The target is superoxide dismutase from Bacteria, possibly one domain of it, and the binder is an 87-residue minibinder.

Target: MEKPIEEILANLEVLPEQIRGAVRNNGGGFYNHNLYFEIMGPNAGGEPAGELAEKIKEAFGSFDAFKEEFSKAAATRFGSGWAWLVVNKDGKLKVTSTANQDNPLMPGATSCGCSQGTPILGIDVWEHAYYLNYQNRRPDYISAFFNVINWDEVSKKYEATK

Starting binder: MTEPERVAYEFMKRAIKALEERDLEAFKKTGEDNLEYFGKDETLRSLYYNPFSWIFYSDDDPDDEGYFDRKLKQIRNQLEHFEKMVQ

Structure prediction before any mutation:
């Protein structure tokens, strides 16, 4: 393994064109779902603590305001994709969404370059992740996700960006 | 391990066997059964189905030469993460 997957995904344009699409989809899917697994847990939920909680309050006004903005990004993602809490290059917390298996490491994947950066929390809103029987239960799925977030792991990922 | 964790683990082992046998229909059936088992409870779905769903429901071409080996690599990696999570 010669380079971290994060570096590869942040620099897709340097790859040979014939493999770029496959690396984007498979590498993005690999990265996104590893993160997703890492930030969830069966005895989790609640709220962040410590510096992450302070930074969320600073960026969004409150934890509840953050939840509302994150939930809105997840609920309004057109088509399949992801919603994210991101630490951008300036060290600021942003909420964004990406299509398909794109993530905020990838140039041009977020609506604004200000939201490009290192994701520390993500929710998978692909149709297969929430679509069970035509009910479009995305809001219930998003609400349930907050009960399984392992905020200690999210905090560790935040600290690793420093 | 809790009962849901044990069941999730068995689904992943079943999927691995199907992929090792290059049995596309068994692999897809495993994904459908996983969703059916966990899908009624949004918390269980979030923990034990969603992280694996991309492996079962990707846009990858099953006729591509590397399909099964790629899926095996993906699911074995996810299983390692799952094992860490349940400890």
């Amino acid at each position: 393994m010669e380079k971290p997957i994060e570096e590869i995904l942040a620099n897709l344009e340097v790859l040979p064109e014939q493999i770029r699409g496959a690396v984007r989809n498979n590498g993005g899917g690999f990265y996104n779902h590893n993160l997703y697994f890492e930030i969830m847990g069966p005895n989790a939920g609640g709220e962040p603590a410590g510096e992450l909680a302070e930074k969320i309050k600073e960026a969004f006004g409150s934890f509840d305001a953050f939840k509302e903005e994150f939930s809105k990004a997840a609920a309004t993602r057109f088509g399949s994709g992801w919603a994210w809490l991101v630490v951008n290059k300036d060290g600021k917390l942003k909420v964004t969404s990406t299509a398909n298996q794109d993530n905020p490491l990838m140039p041009g994947a977020t609506s604004c370059g200000c939201s490009q950066g290192t994701p520390i929390l993500g929710i998978d809103v692909w149709e297969h992740a929430y679509y069970l029987n035509y009910q479009n239960r995305r809001p219930d799925y998003i609400s349930a996700f907050f009960n399984v977030i392992n905020w200690d792991e999210v905090s560790k990922k935040y600290e690793a960006t420093k | 391990m809790t009962e849901p964790e044990r069941v999730a683990y068995e689904f992943m082992k079943r999927a691995i066997k199907a992929l090792e046998e290059r049995d596309l229909e068994a692999f897809k059936k495993t994904g459908e059964d996983n969703l059916e088992y966990f899908g009624k409870d949004e918390t269980l779905r979030s923990l034990y189905y969603n992280p694996f769903s991309w492996i079962f429901y990707s846009d990858d071409d099953p006729d591509d030469e590397g399909y099964f080996d790629r899926k095996l690599k993906q699911i074995r990696n996810q299983l390692e993460h799952f094992e860490k999570m349940v400890q």

Structures and outcomes alike are model predictions here, not measurements, and experiments could disagree with them.

The first design makes four changes to the starting binder: P51->N and Y57->H in helix 3, D60->E in the loop after it, and Q78->A in helix 4. The model cannot place the parent sequence dependably on the target, so what the old residues touch is unknown. The design is less likely to bind, by the model, and the parent stays. It has no dependable placement either, so contacts cannot explain the result.

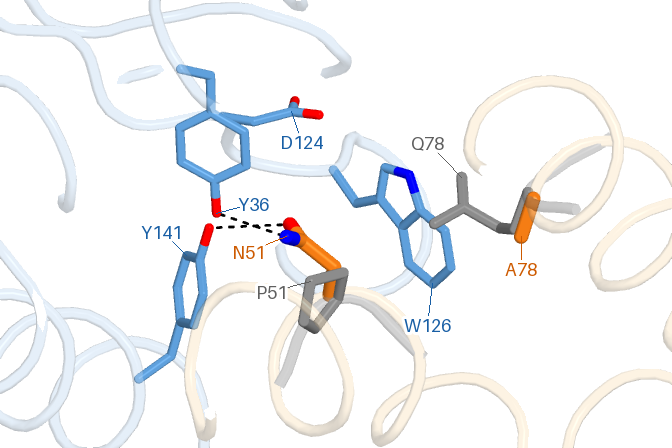
P51->N and Q78->A, old side chains gray and new ones orange, near the target's Y36, D124, W126 and Y141 in blue, with the old binder laid onto the new pose. Dashes in these pictures mark polar contacts in a single prediction; the discussion ignores those that don't recur across predictions.

From the same parent, the next design combines L47->I, N50->S and Y57->D in helix 3 with R70->Y in helix 4. The old residues still have no reliable contacts to report. These changes together are predicted to impair binding, and the parent is kept. Y57->D trades a large aromatic side chain for a small, negatively charged one, but without a trustworthy pose its part in the result stays open.

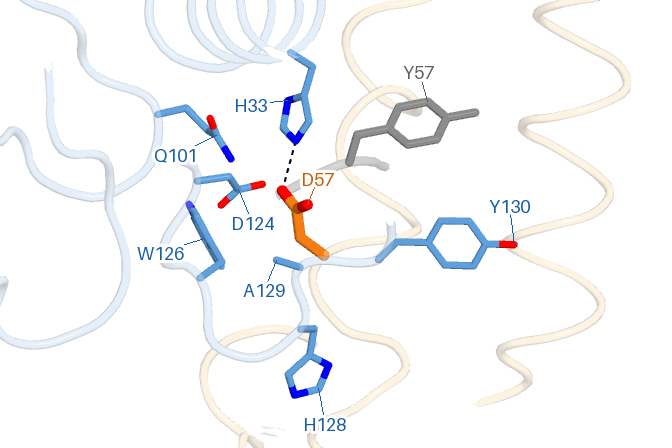
Y57->D with the target's H33, Q101, D124, W126, H128, A129 and Y130, the old binder laid onto the new pose.

Another design on the unchanged parent carries E42->R, P51->E and Y57->L in helix 3, plus Q78->H in helix 4. Again, no contacts can be assigned to the old side chains. By the model, this design is less likely to bind than the parent, which remains the base. Two of the changes alter charge, at 42 and 51, yet the uncertain placement gives no way to tell which matters.

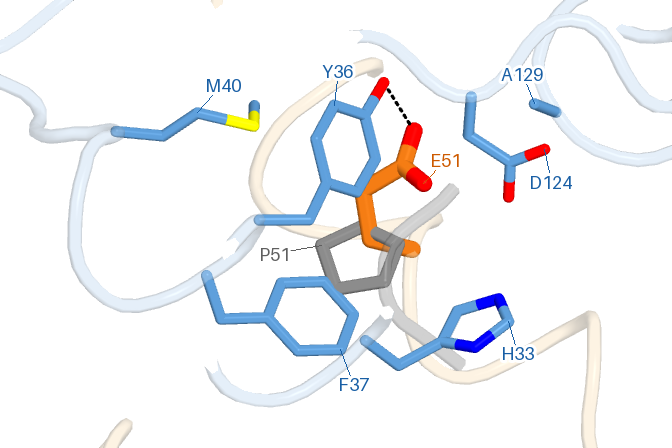
P51->E near the target's H33, Y36, F37, M40, D124 and A129.

Next come K40->R in the loop before helix 3, and R45->A, Y48->H and Y57->F within that helix. The parent's contacts at these positions are unresolved. The combination is predicted to impair binding, so it is set aside. Y57->F keeps the aromatic ring and loses only the hydroxyl, so a ring at 57 is not enough to rescue this set. The pose is too uncertain to say more.

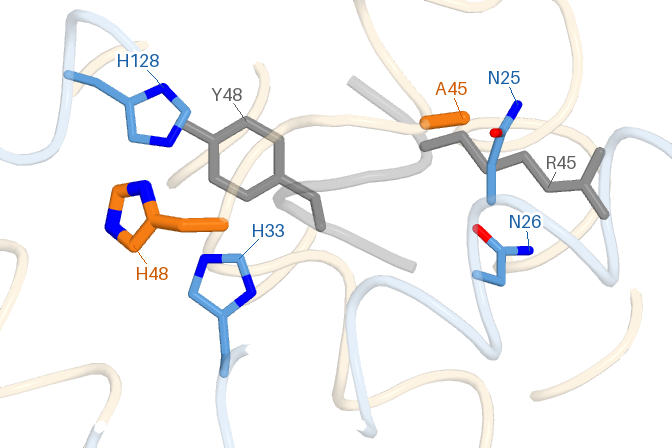
R45->A and Y48->H with the target's N25, N26, H33 and H128, the old binder laid onto the new pose.

The following design changes three helix 3 residues, S46->G, L47->P and Y49->M, along with D60->K in the loop. What the originals touch is still unknown. The model makes this design less likely to bind, and the parent is retained. A plausible reason is strain within the binder: glycine loosens a helix and proline interrupts its hydrogen bonding, and here they sit side by side.

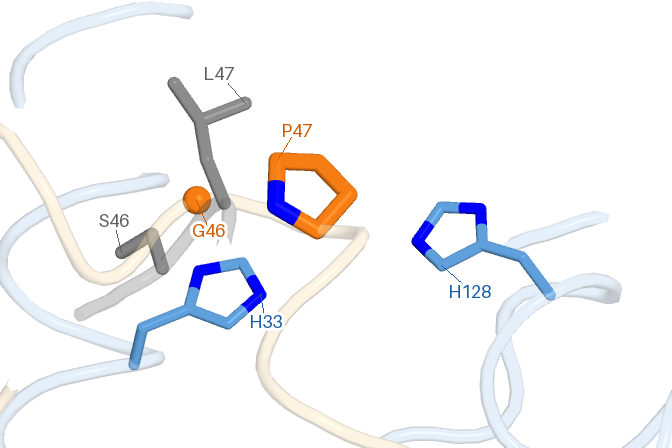
S46->G and L47->P near the target's H33 and H128, the old binder laid onto the new pose.

N50->P in helix 3 is then tried with N77->S, Q78->L and H81->N in helix 4, where the parent again offers no dependable contacts. Binding is predicted to be impaired, and the parent sequence does not change. Proline inside helix 3 may disturb the helix here too, although the three other changes share in the result.

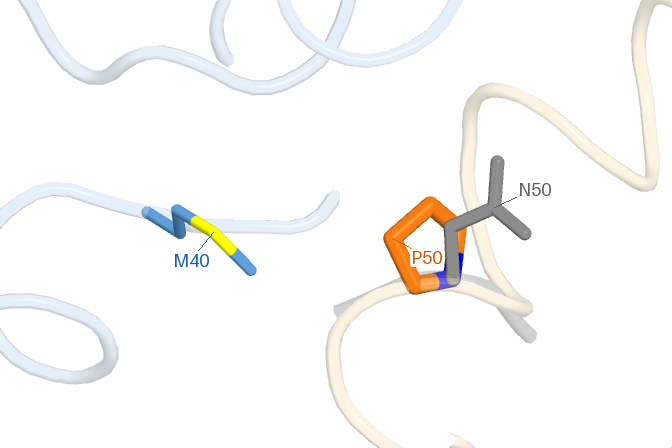
N50->P with the target's M40, the old binder laid onto the new pose.

A further design pairs L47->V and S53->K in helix 3 with Q74->D and M85->E in helix 4. No old contact can be named with confidence. The design is less likely to bind, by the model, and is not carried forward. Three of the four changes introduce charge, including one that replaces the greasy methionine at 85, but the contacts leave the cause unsettled.

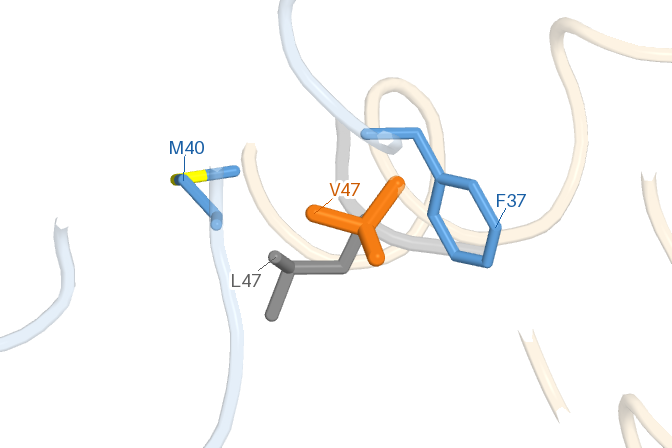
L47->V near the target's F37 and M40, the old binder laid onto the new pose.

R45->S, N50->S and W54->Y in helix 3 are combined with M85->K in helix 4. The parent's contacts remain unresolved. This set, too, is predicted to impair binding, leaving the parent in place. W54->Y gives up some aromatic surface and M85->K swaps a nonpolar end for a charged one; either could contribute, but neither is tested alone.

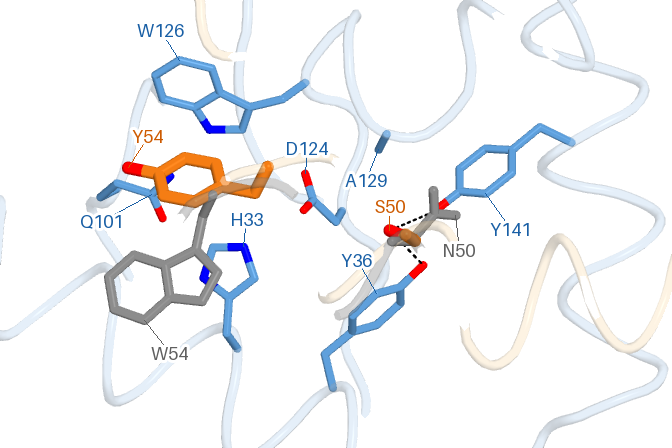
N50->S and W54->Y with the target's H33, Y36, Q101, D124, W126, A129 and Y141.

The next design carries L35->E in helix 2 and S46->V, Y49->R and S53->E in helix 3, all at positions with no established contacts in the parent. It is predicted to improve binding and becomes the new parent sequence. The model now places the binder dependably. V46 lies against the target's Y141 and F145, the side chain of R49 hydrogen-bonds to the backbone of H128, and E53 rests against H128, while E35 makes no lasting contact. Valine is less polar than serine and probably suits the aromatic rings better, though the gain belongs to the set.

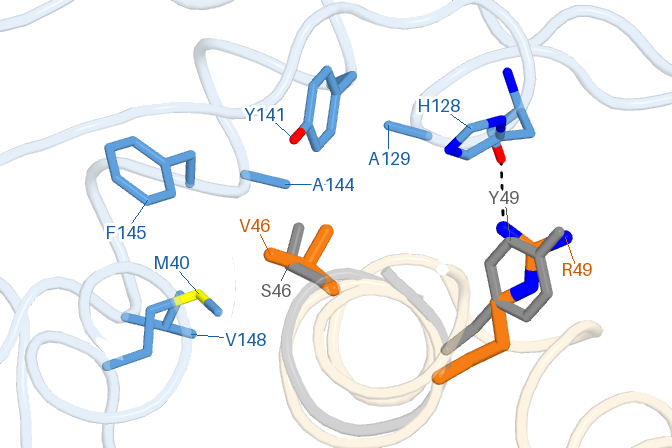
S46->V and Y49->R near the target's M40, H128, A129, Y141, A144, F145 and V148.

Building on that parent, a design makes the changes N50->Q, F52->Y, D60->N and R70->S. N50 hydrogen-bonds to Y36 and to the backbone of A129 and lies against both residues; F52 covers F37. D60 only grazes N26, and R70 only grazes N26 and F30. With all four changed, the design is less likely to bind, by the model, and the parent stands. The dependable placement is lost. Glutamine is longer than asparagine and may not fit the same contacts at 50, but the trial cannot separate the four.

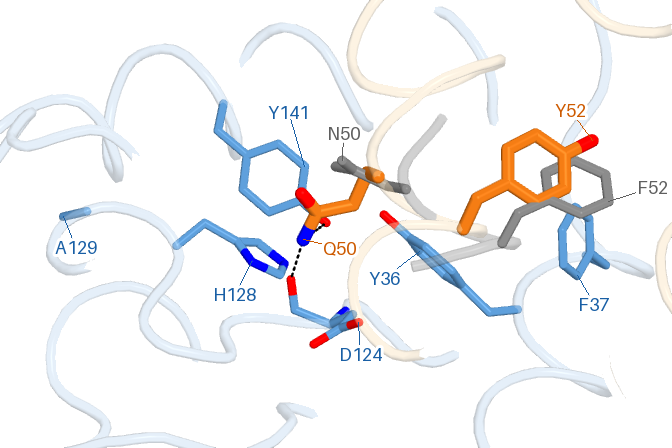
N50->Q and F52->Y with the target's Y36, F37, D124, H128, A129 and Y141.

N50->D and E53->Q in helix 3 are next joined by R70->Q and Q74->E in helix 4. N50 makes the contacts with Y36 and A129 just described, E53 meets H128, R70 skims N26 and F30, and Q74 lies against F30. The model predicts much weaker binding, and the parent is kept. No reliable pose remains. Q74->E would set a negative charge against the nonpolar ring of F30, one possible cost among several.

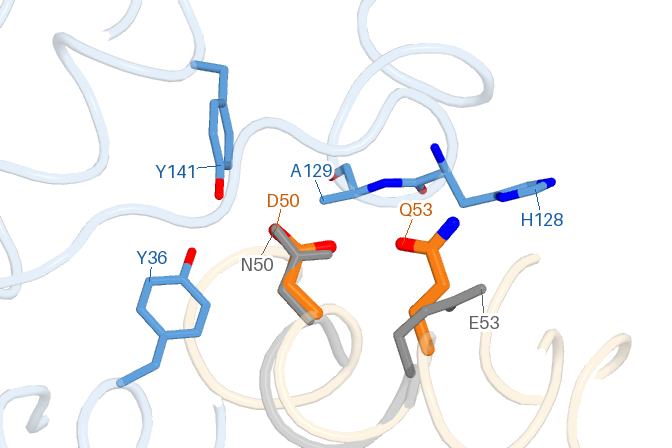
N50->D and E53->Q near the target's Y36, H128, A129 and Y141.

Another design replaces R49->Y, N50->M and P51->R in helix 3 and F82->M in helix 4. Here R49 bonds to the backbone of H128, N50 holds Y36 and A129, P51 nestles against Y36, F37 and M40, and F82 covers F37. The result is predicted to impair binding and is not adopted. The placement again becomes undependable. A long, charged arginine at 51 probably sits poorly among those largely nonpolar neighbors, although the other changes also remove established contacts.

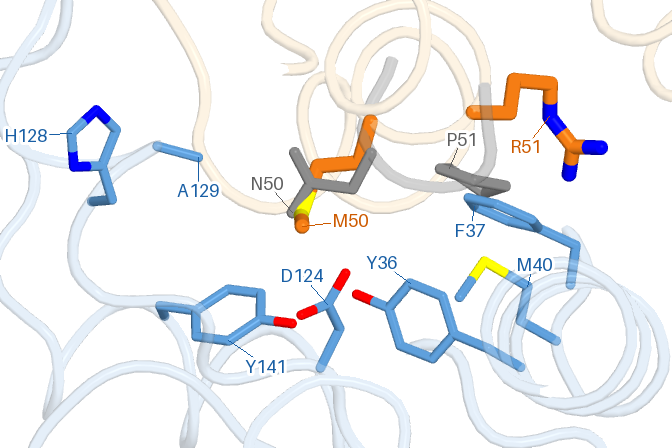
N50->M and P51->R with the target's Y36, F37, M40, D124, H128, A129 and Y141.

Still from the same parent, the next changes are G39->E in the loop before helix 3, E42->P and N50->S in helix 3, and K73->Y in helix 4. The backbone of G39 hydrogen-bonds to Y134, E42 lies against A144, N50 engages Y36 and A129, and K73 lies against F30. The model predicts a large improvement in binding, and this design becomes the parent. S50 now hydrogen-bonds to Y141, P42 meets D140, and Y73 stays on F30; E39 has no lasting contact. Elsewhere, W54 gains a hydrogen bond to H33, and E53 and Y57 reach W126, while R49 loses its bond to H128. Tyrosine can offer F30 an aromatic partner, a likely but unisolated benefit.

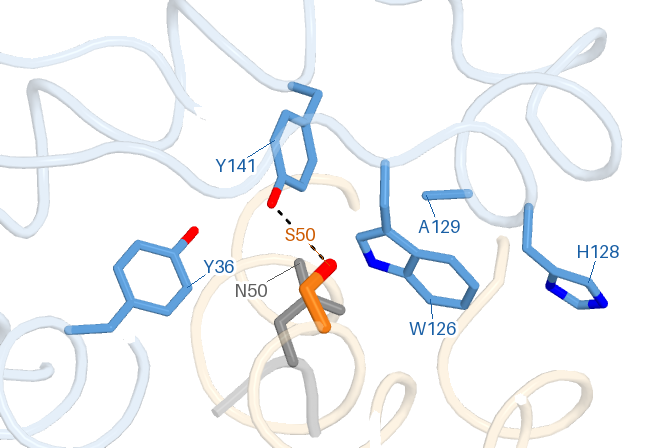
N50->S near the target's Y36, W126, H128, A129 and Y141.

On this new parent, E39->D, V46->P, E53->D and N77->L are tried together. E39 has no steady partner, V46 lies against Y141 and F145, E53 meets W126, and N77 both covers F30 and hydrogen-bonds to N34. Binding is predicted to be far weaker, so the parent is unchanged. The model loses its dependable placement. Proline at 46 probably disrupts helix 3, but N77->L also removes a side chain able to hydrogen-bond to N34, so the blame cannot be assigned.

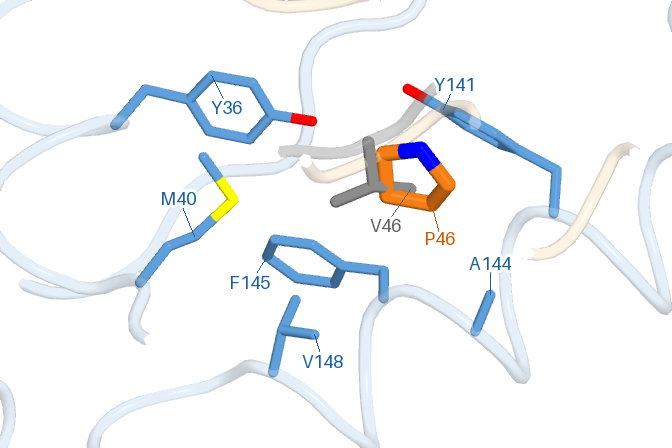
V46->P with the target's Y36, M40, Y141, A144, F145 and V148.

The next set is P42->R and L47->M in helix 3, with Q78->E and M85->L in helix 4. P42 touches D140; L47 lies among M40, P42 and V148 of the target; Q78 meets H33 and F37; M85 covers F37 and M40. This design is much less likely to bind, by the model, and goes no further. Its pose is undependable. Arginine might be expected to attract the negative D140, so charge at 42 does not explain the result, and the cause remains open.

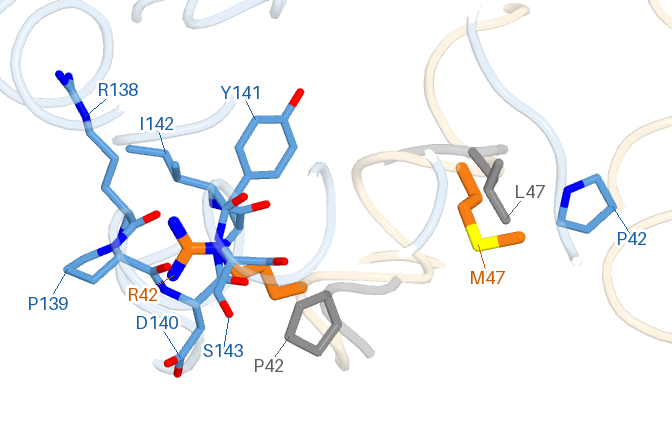
P42->R and L47->M near the target's P42, R138, P139, D140, Y141, I142 and S143, the variant laid onto the earlier design's pose.

E39->H, V46->Q, E53->D and R70->G are then placed on the same parent. E39 is without a steady contact, V46 lies against Y141 and F145, E53 against W126, and R70 against N26. The combination is predicted to impair binding, and the parent remains. Yet the pose holds: H39 reaches Y134, Q46 gains hydrogen bonds to Y36 and the backbone of Y141, and D53 still meets W126. Glycine at 70 has no side chain to reach N26, and hydrogen bonds from W54 to H33 and Q74 to N26 vanish. Those losses may outweigh the gains.

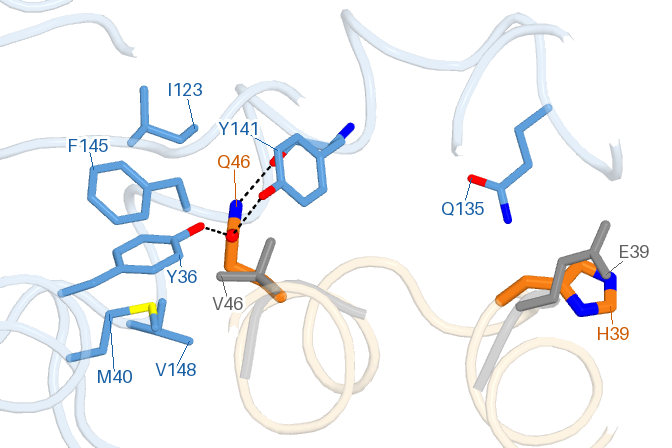
E39->H and V46->Q with the target's Y36, M40, I123, Q135, Y141, F145 and V148.

Another design brings E5->Q in helix 1, N34->L in helix 2, R45->I in helix 3 and H81->K in helix 4. E5 only brushes P42, N34 has no lasting contact, R45 lies against Y141, and H81 lies against N34, F37 and E38 of the target. The model predicts improved binding, and all four changes are carried forward. K81 forms a salt bridge with E38 and keeps N34 and F37, while I45 stays on Y141. E53 loses W126 and Q78 loses H33. Opposite charges at 81 and E38 are a likely help, though the gain is shared.

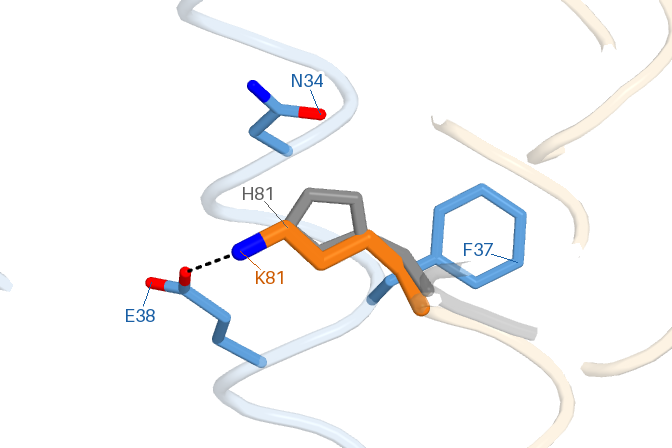
H81->K near the target's N34, F37 and E38.

That last design is the best overall, predicted to bind far better than the starting sequence, and its modelled interface is well defined.

Final binder: MTEPQRVAYEFMKRAIKALEERDLEAFKKTGEDLEEYFEKDPTLIVLYRSPFEWIFYSDDDPDDEGYFDRKLYQIRNQLEKFEKMVQ

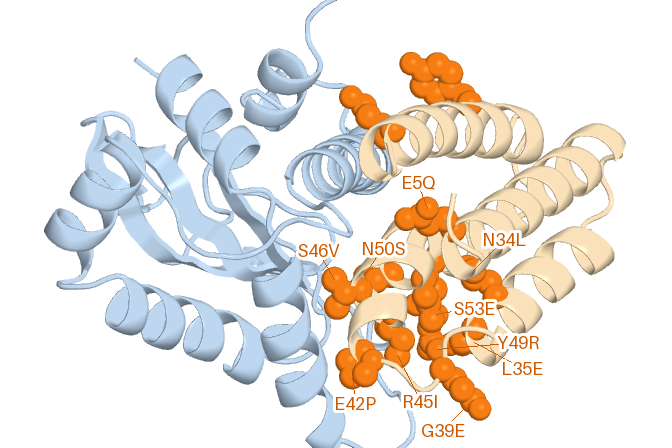
The whole final complex, target pale blue and binder pale orange, with the side chains that differ from the start as orange spheres.

What the predictions favor is a binder that presents helices 3 and 4 to a largely aromatic surface with a few polar handholds. On helix 3, I45 and V46 supply nonpolar surface for Y141, with V46 also meeting A144 and F145. L47 covers P42 and V148, P51 and F52 cover Y36 and F37, and W54 combines broad contact with a hydrogen bond to H33. At 50, a small polar side chain is favored: serine bonds to Y141 in the best design, though it also appeared in two early sets that fared worse. On helix 4, Y73 suits F30, F82 and M85 cover F37, and N77 pairs with N34. R70 and Q74 hydrogen-bond to N26, and K81 answers the negative charge of E38.

The cautions are softer, because every set mixed four changes. Proline within helix 3 at 46, 47 or 50 appears only in sets predicted to do worse, whereas P42, near the helix's start, and the original P51 belong to the best design. Polar or charged replacements at 51, charged ones at 85, and every replacement tried at 70 also fall in weaker sets. The safest reading is to keep nonpolar side chains against the rings, place charge where an opposite charge waits, and preserve the polar contacts to N26, H33 and N34.